The target is the WSC domain of human Kremen protein 1.

Target sequence: MPGNLGCYKDHGNPPPLTGTSKTSNKLTIQTCISFCRSQRFKFAGMESGYACFCGNNPDYWKYGEAASTECNSVCFGDHTQPCGGDGRIILFDTL

Starting binder sequence: SLYMIKKHELQMQLDRRVIVKRHIKMRKAEGASKSKIRTLQNLLKDINEEIAKLKKQVARLGPQ

Predicted starting complex, target first:
């Protein structure tokens, strides 16, 4: 998928994205990216199928890539899309 | 059938409810902020509202 920056571990020090966040029973990759772009963040990350995180943190890749299969919890709003996993954030640029 | 579609959608929401309830329990045990817990509780409320709506639809359609 365009803009996919990969799957990363989220162990919280530092957290991958520190801007804003929301949860949604209708979360998709597109709704998270649109939300983060509207908030003027460069990056969007999804976890657990329902959580959307936004931020500008440039160092998210330094603290642990995970296999793409670890980010395959389906998006609550579209079960054909990956929306991360438990403790696993799938990252996209918002451009 | 529309009945089978709605039954499937209902089961999906029931499964989501289990997941989100478990995550709320985990975040409380980790000492997450009241704001984080409230955000998850609002998601759970949305799921419960969808379950109620789907139960009404399934009941209206019946098993046949």
């Amino acid at each position: 998928m365009p803009g996919n920056l990969g799957c990363y571990k989220d162990h919280g020090n530092p957290p991958p994205l520190t801007g804003t966040s929301k949860t949604s029973n209708k979360l998709t990759i597109q709704t998270c990216i649109s939300f983060c772009r509207s908030q003027r963040f460069k990056f969007a990350g999804m976890e657990s199928g329902y959580a959307c995180f936004c931020g500008n943190n440039p160092d998210y890749w330094k603290y642990g890539e995970a296999a793409s299969t670890e980010c395959n919890s389906v998006c609550f709003g579209d079960h054909t899309q990956p929306c991360g996993g438990d403790g696993r954030i799938i990252l996209f640029d918002t451009l | 059938s529309l009945y089978m579609i709605k039954k499937h959608e209902l089961q999906m929401q029931l499964d989501r409810r289990v997941i989100v309830k478990r995550h709320i329990k985990m975040r409380k045990a980790e000492g997450a902020s009241k704001s984080k817990i409230r955000t998850l509780q609002n998601l759970l409320k949305d799921i419960n509202e969808e379950i109620a709506k789907l139960k009404k639809q399934v009941a209206r359609l019946g098993p046949q």

All structures and binding changes described here are computed predictions, not laboratory measurements.

## Candidate 1: R16I

In the binder's first helix, R16 hydrogen-bonds to target N25 and H79 and to the backbone at N25 and F76, while resting against F76. The isoleucine mutant is predicted to bind more tightly and becomes the parent sequence.

I16 gives up those bonds and lies against target N25 and F76. Binder Q13 gains a hydrogen bond to the target's N25 backbone, I19 reaches target F76, and E50 forms a salt bridge with target K26, though some contacts with target T23 and Y50 disappear. A shorter side chain may let the helices settle into a better position.

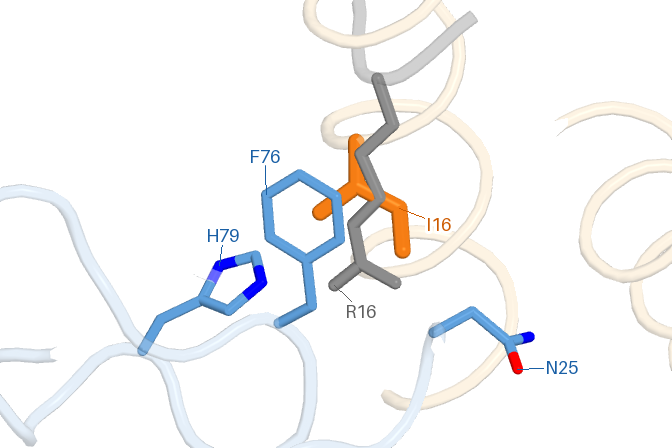
R16I beside target N25, F76 and H79, with the old side chain in gray, the new one in orange and target residues in blue. Throughout, dashed lines are the polar contacts of just the one model drawn; the text follows the consensus of the predictions, so the two can differ.

## Candidate 2: H23M, L40E, I47H

Binder H23, in the first helix, hydrogen-bonds to target Y50. In the second helix, L40 touches target Y50 and I47 touches target N25. With all three mutated, predicted binding is greatly reduced, and the parent sequence stays.

The binder can no longer be placed reliably, so its new contacts are unknown. Putting charged or polar groups at two hydrophobic contacts is a plausible cause, but the mutations' effects cannot be separated.

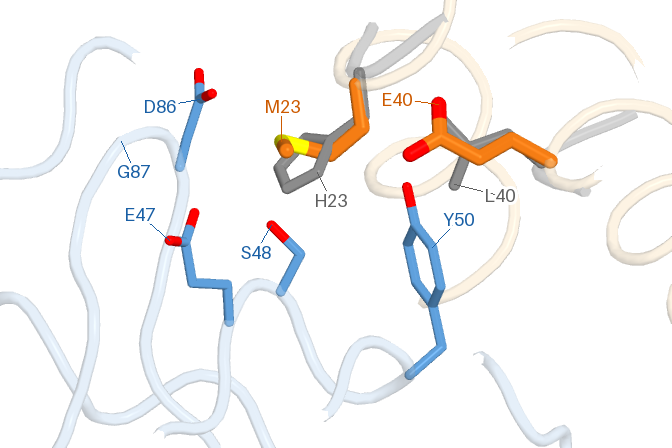
H23M and L40E, with the old binder overlaid on the new pose, near target E47, S48, Y50 and D86.

## Candidate 3: M12R

M12, in the binder's first helix, leans against target H79. Arginine here underperforms in silico and is not kept.

R12 still touches target H79, and binder T39 regains contact with target T23. However, binder Q13 loses its bond to the target backbone, and E50 loses its salt bridge. The cost may come from a shift in how the whole binder sits.

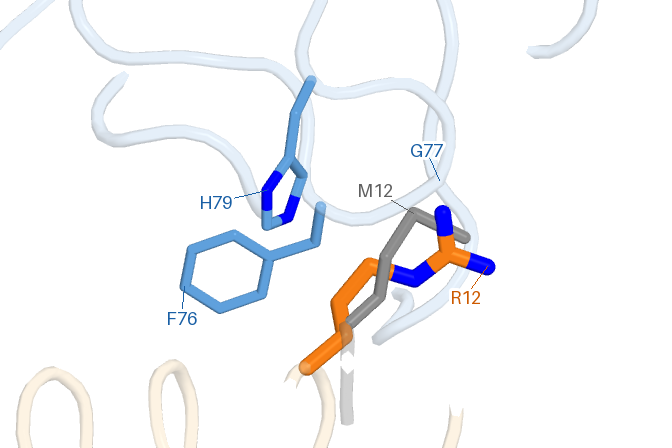
M12R with target F76, G77 and H79.

## Candidate 4: L2E, M12R, I16N

All three positions lie in the binder's first helix. L2 has no consistent target contact, M12 touches target H79, and I16 meets target N25 and F76. The combination is predicted to improve binding, and all three mutations enter the parent sequence.

N16 touches target F76 and hydrogen-bonds to its backbone and to H79. R12 bonds to the target's G77 backbone and lies against G77 and H79, binder I47 reaches target F76, and E2 finds no lasting partner. Since M12R alone is unfavorable, the compact, polar asparagine is a likely contributor, although its effect is not isolated.

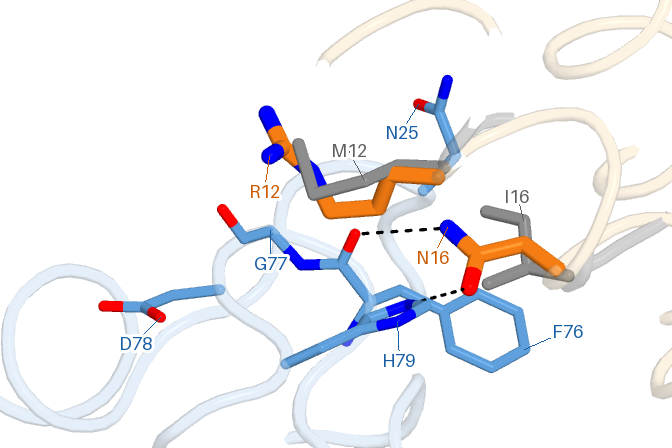
I16N and M12R among target N25, F76, G77, D78 and H79.

## Candidate 5: V20I

Binder V20 contacts target F76 from the first helix. With isoleucine, predicted binding is essentially unchanged, so valine stays.

I20 reaches target Y50 as well as F76, and binder Q13 settles against target N25. The extra carbon seems to fit without bringing any advantage.

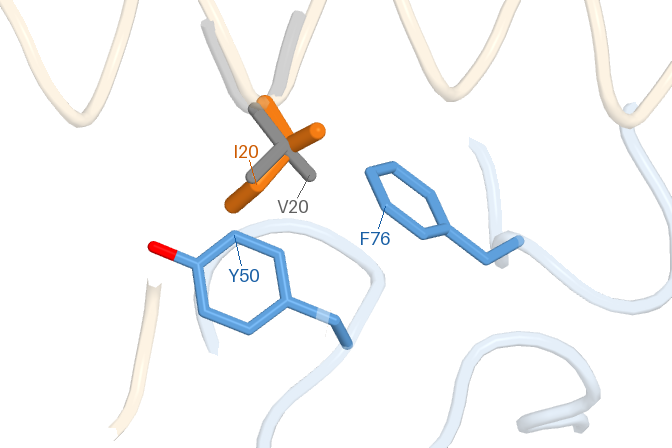
V20I with target Y50 and F76.

## Candidate 6: N16W

Binder N16 touches target F76 and hydrogen-bonds to its backbone and to H79. Tryptophan is computed to be strongly unfavorable and is discarded.

W16 touches both target residues but bonds to neither. Although binder V20 gains contact with target Y50, R12 no longer rests on target G77, Q13 loses its backbone bond, and I19 leaves target F76. The large ring probably pushes its neighbors out of position.

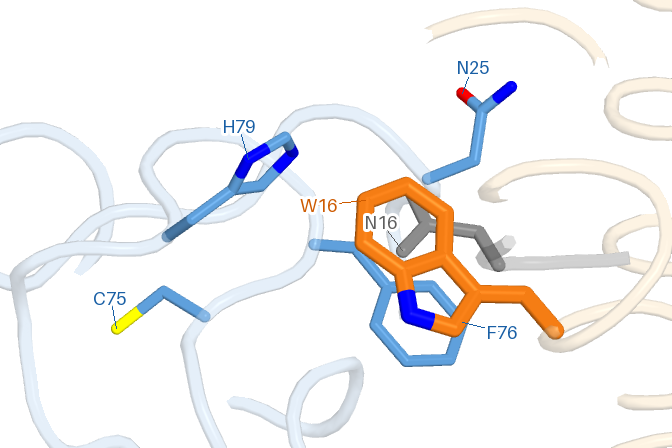
N16W near target N25, C75, F76 and H79.

## Candidate 7: R12L, Q13F, N16L

Binder R12, Q13 and N16 hydrogen-bond to the target backbone at G77, N25 and F76, respectively, and N16 also bonds to target H79. The triple mutant is predicted to bind far more weakly, leaving the parent sequence in place.

No dependable arrangement of the complex emerges. Leucine and phenylalanine side chains cannot supply those hydrogen bonds, which may explain the loss, but no single mutation can be blamed.

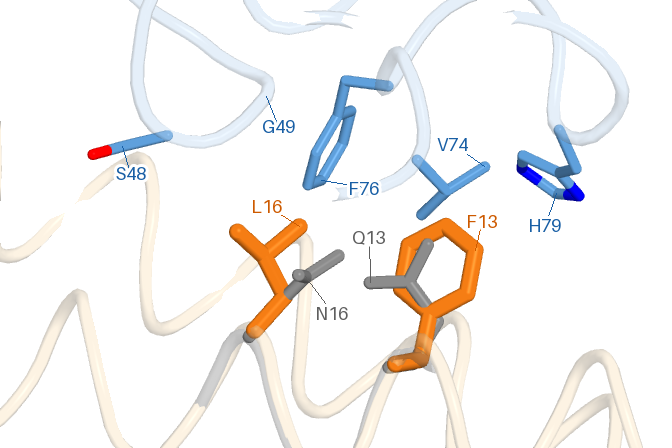
N16L and Q13F, with the old binder superimposed on the new pose, near target S48, G49, V74, F76 and H79.

## Candidate 8: R27H

R27, late in the binder's first helix, forms a salt bridge with target D86. Histidine performs about equally in silico and is not adopted.

H27 only grazes target Y50 and D86. Binder M26 now touches that aspartate, and binder E30 brings a like charge near it. The salt bridge appears dispensable.

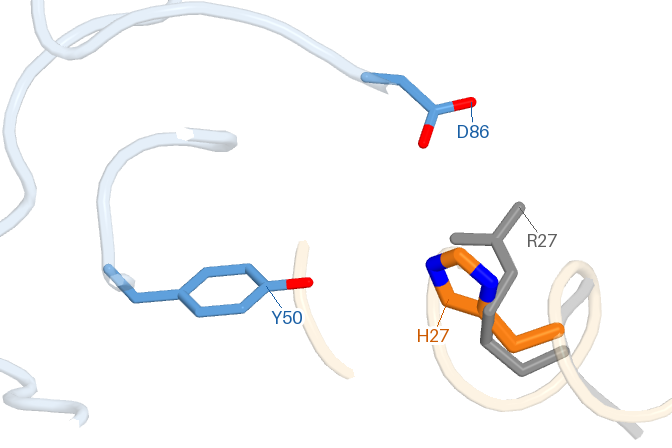
R27H with target Y50 and D86.

## Candidate 9: H23S

Binder H23 rests against target Y50 and hydrogen-bonds to it. The mutation to serine is computed to be neutral, and the parent sequence keeps histidine.

S23 makes no persistent target contact, and binder R27 loses its salt bridge, while Q13 gains contact with target N25. The histidine's bond apparently contributes little, which points suspicion toward the second-helix mutations in candidate 2.

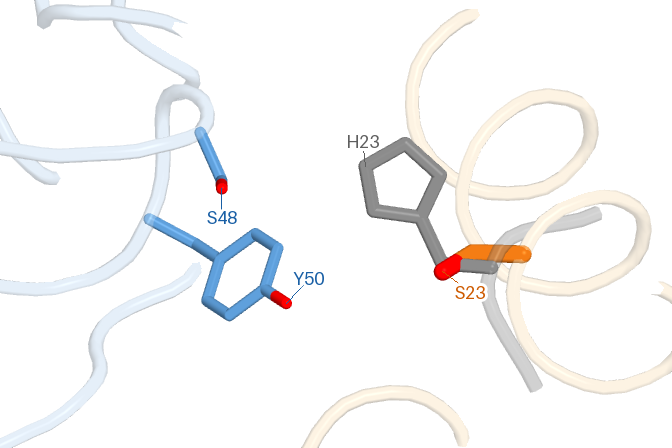
H23S with target S48 and Y50.

## Candidate 10: A59K

A59, near the end of the binder's second helix, has no regular contact with the target. Lysine leaves predicted binding about the same and is not carried forward.

K59 also stays clear of the target, which probably explains the result. Binder R12 gains a hydrogen bond to the target's F76 backbone without evident benefit.

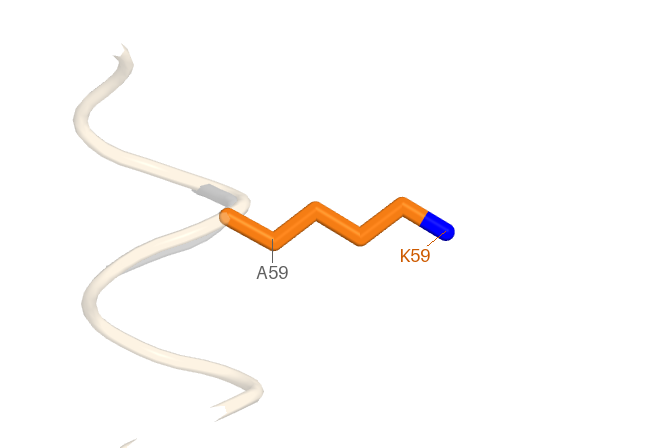
A59K, with no target residue close enough to draw.

## Candidate 11: R12V

Binder R12 lies against target G77 and H79 and bonds to the G77 backbone. The valine mutant is predicted to bind about as tightly as the parent sequence, which is retained.

V12 keeps only the contact with target H79, while binder L43 gains one with target T23. Arginine's charge and hydrogen bond seem to offer little net benefit here.

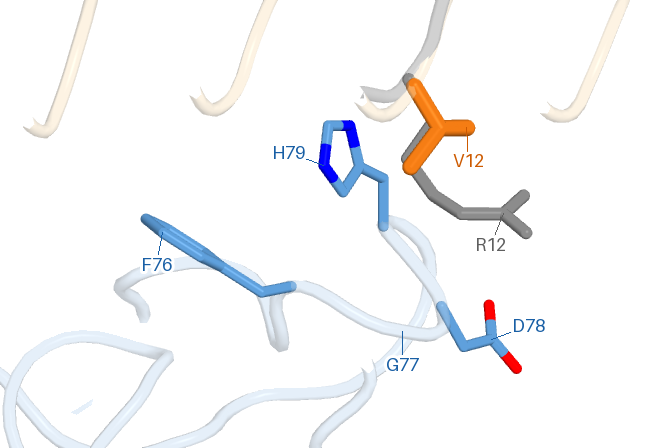
R12V beside target F76, G77, D78 and H79.

## Candidate 12: N16M

This mutation replaces the binder amide that bonds to target H79 and the F76 backbone. It is predicted to impair binding severely, so asparagine remains.

M16 touches only target F76. As with tryptophan, binder V20 gains target Y50, R12 stops resting on target G77, and Q13 loses its backbone bond. Lost hydrogen bonds may matter, but isoleucine outperforms arginine in silico without any. A preference for compact side chains fits these results better than polarity alone.

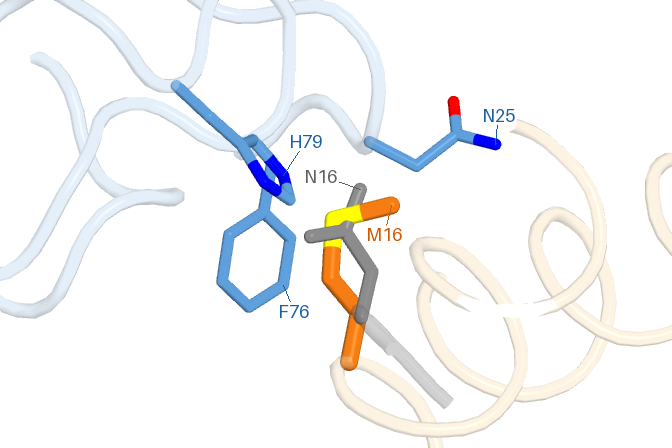
N16M with target N25, F76 and H79.

## Candidate 13: E50D

From the binder's second helix, E50 lies against target K26 and forms a salt bridge with it. Aspartate makes no appreciable difference to predicted binding, and glutamate stays.

D50 keeps the salt bridge and hydrogen-bonds to target N25. Binder R12 adds a bond to the target's F76 backbone, and Q13 touches target N25. Either acid appears able to serve the lysine.

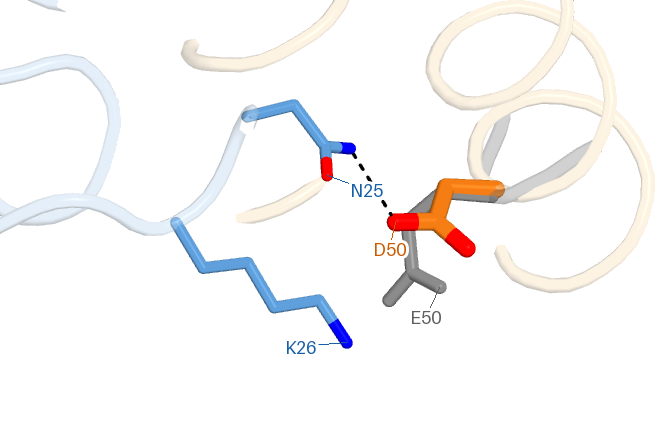
E50D with target N25 and K26.

## Candidate 14: R12M

Binder R12, which touches target G77 and H79 and bonds to the G77 backbone, returns to methionine. This candidate outperforms the parent sequence in silico and replaces it.

M12 touches both target residues without the hydrogen bond, and no other contacts change. An uncharged chain may suit this surface better than arginine while reaching target G77, which valine does not. Candidate 3 shows the same preference for methionine over arginine.

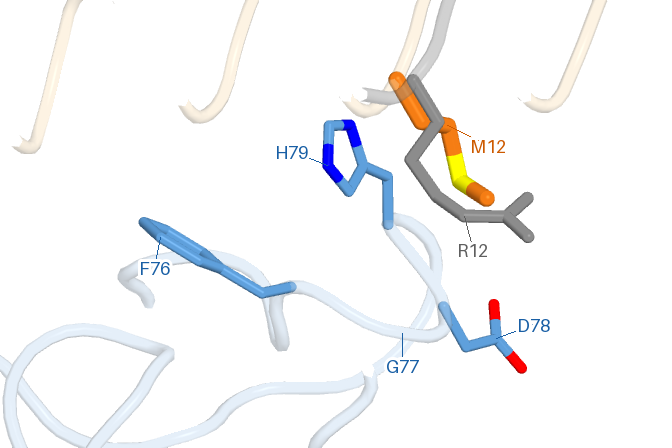
R12M beside target F76, G77, D78 and H79.

## Candidate 15: I19S

I19, in the binder's first helix, sits against target F76. Predicted binding holds level with serine, and the mutation is not kept.

S19 still touches the ring, suggesting that this position does not need a large hydrophobic side chain.

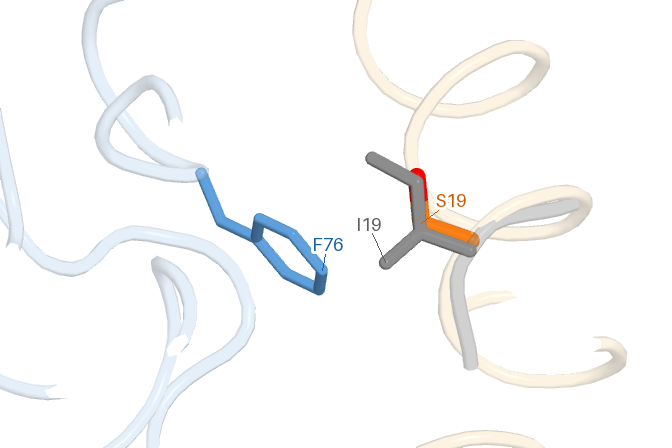
I19S with target F76.

## What the predictions favor

The best design overall is candidate 14, which differs from the start by L2E and R16N. It is predicted to bind much more tightly than the starting binder, with a confidently modelled interface.

Final binder sequence: SEYMIKKHELQMQLDNRVIVKRHIKMRKAEGASKSKIRTLQNLLKDINEEIAKLKKQVARLGPQ

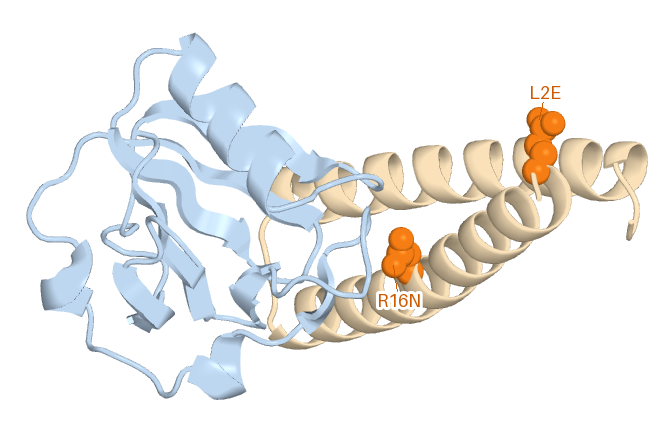
The final complex, with the target in pale blue, the binder in pale orange and side chains that differ from the start as orange spheres.

The predictions favor a binder whose first helix fits closely against target N25 and the loop from F76 to H79. Binder position 16 is the most sensitive of those tested singly. It does best with asparagine, which is compact and can hydrogen-bond to the target's F76 backbone and H79. Beside it, the favored design has uncharged M12 against target G77 and H79, and polar Q13 bonded to target N25.

Binder V20, L40, L43 and I47 supply hydrophobic contacts around target Y50, F76 and N25, and an acid at position 50 pairs with target K26, though their individual importance is not established. Binder positions 19, 23, 27 and 59 tolerate the single mutations tried.

The predictions argue against long or bulky side chains at binder position 16 and against choosing arginine over methionine at 12. They also disfavor making 12, 13 and 16 hydrophobic together, or combining charged or polar residues at 40 and 47 with methionine at 23.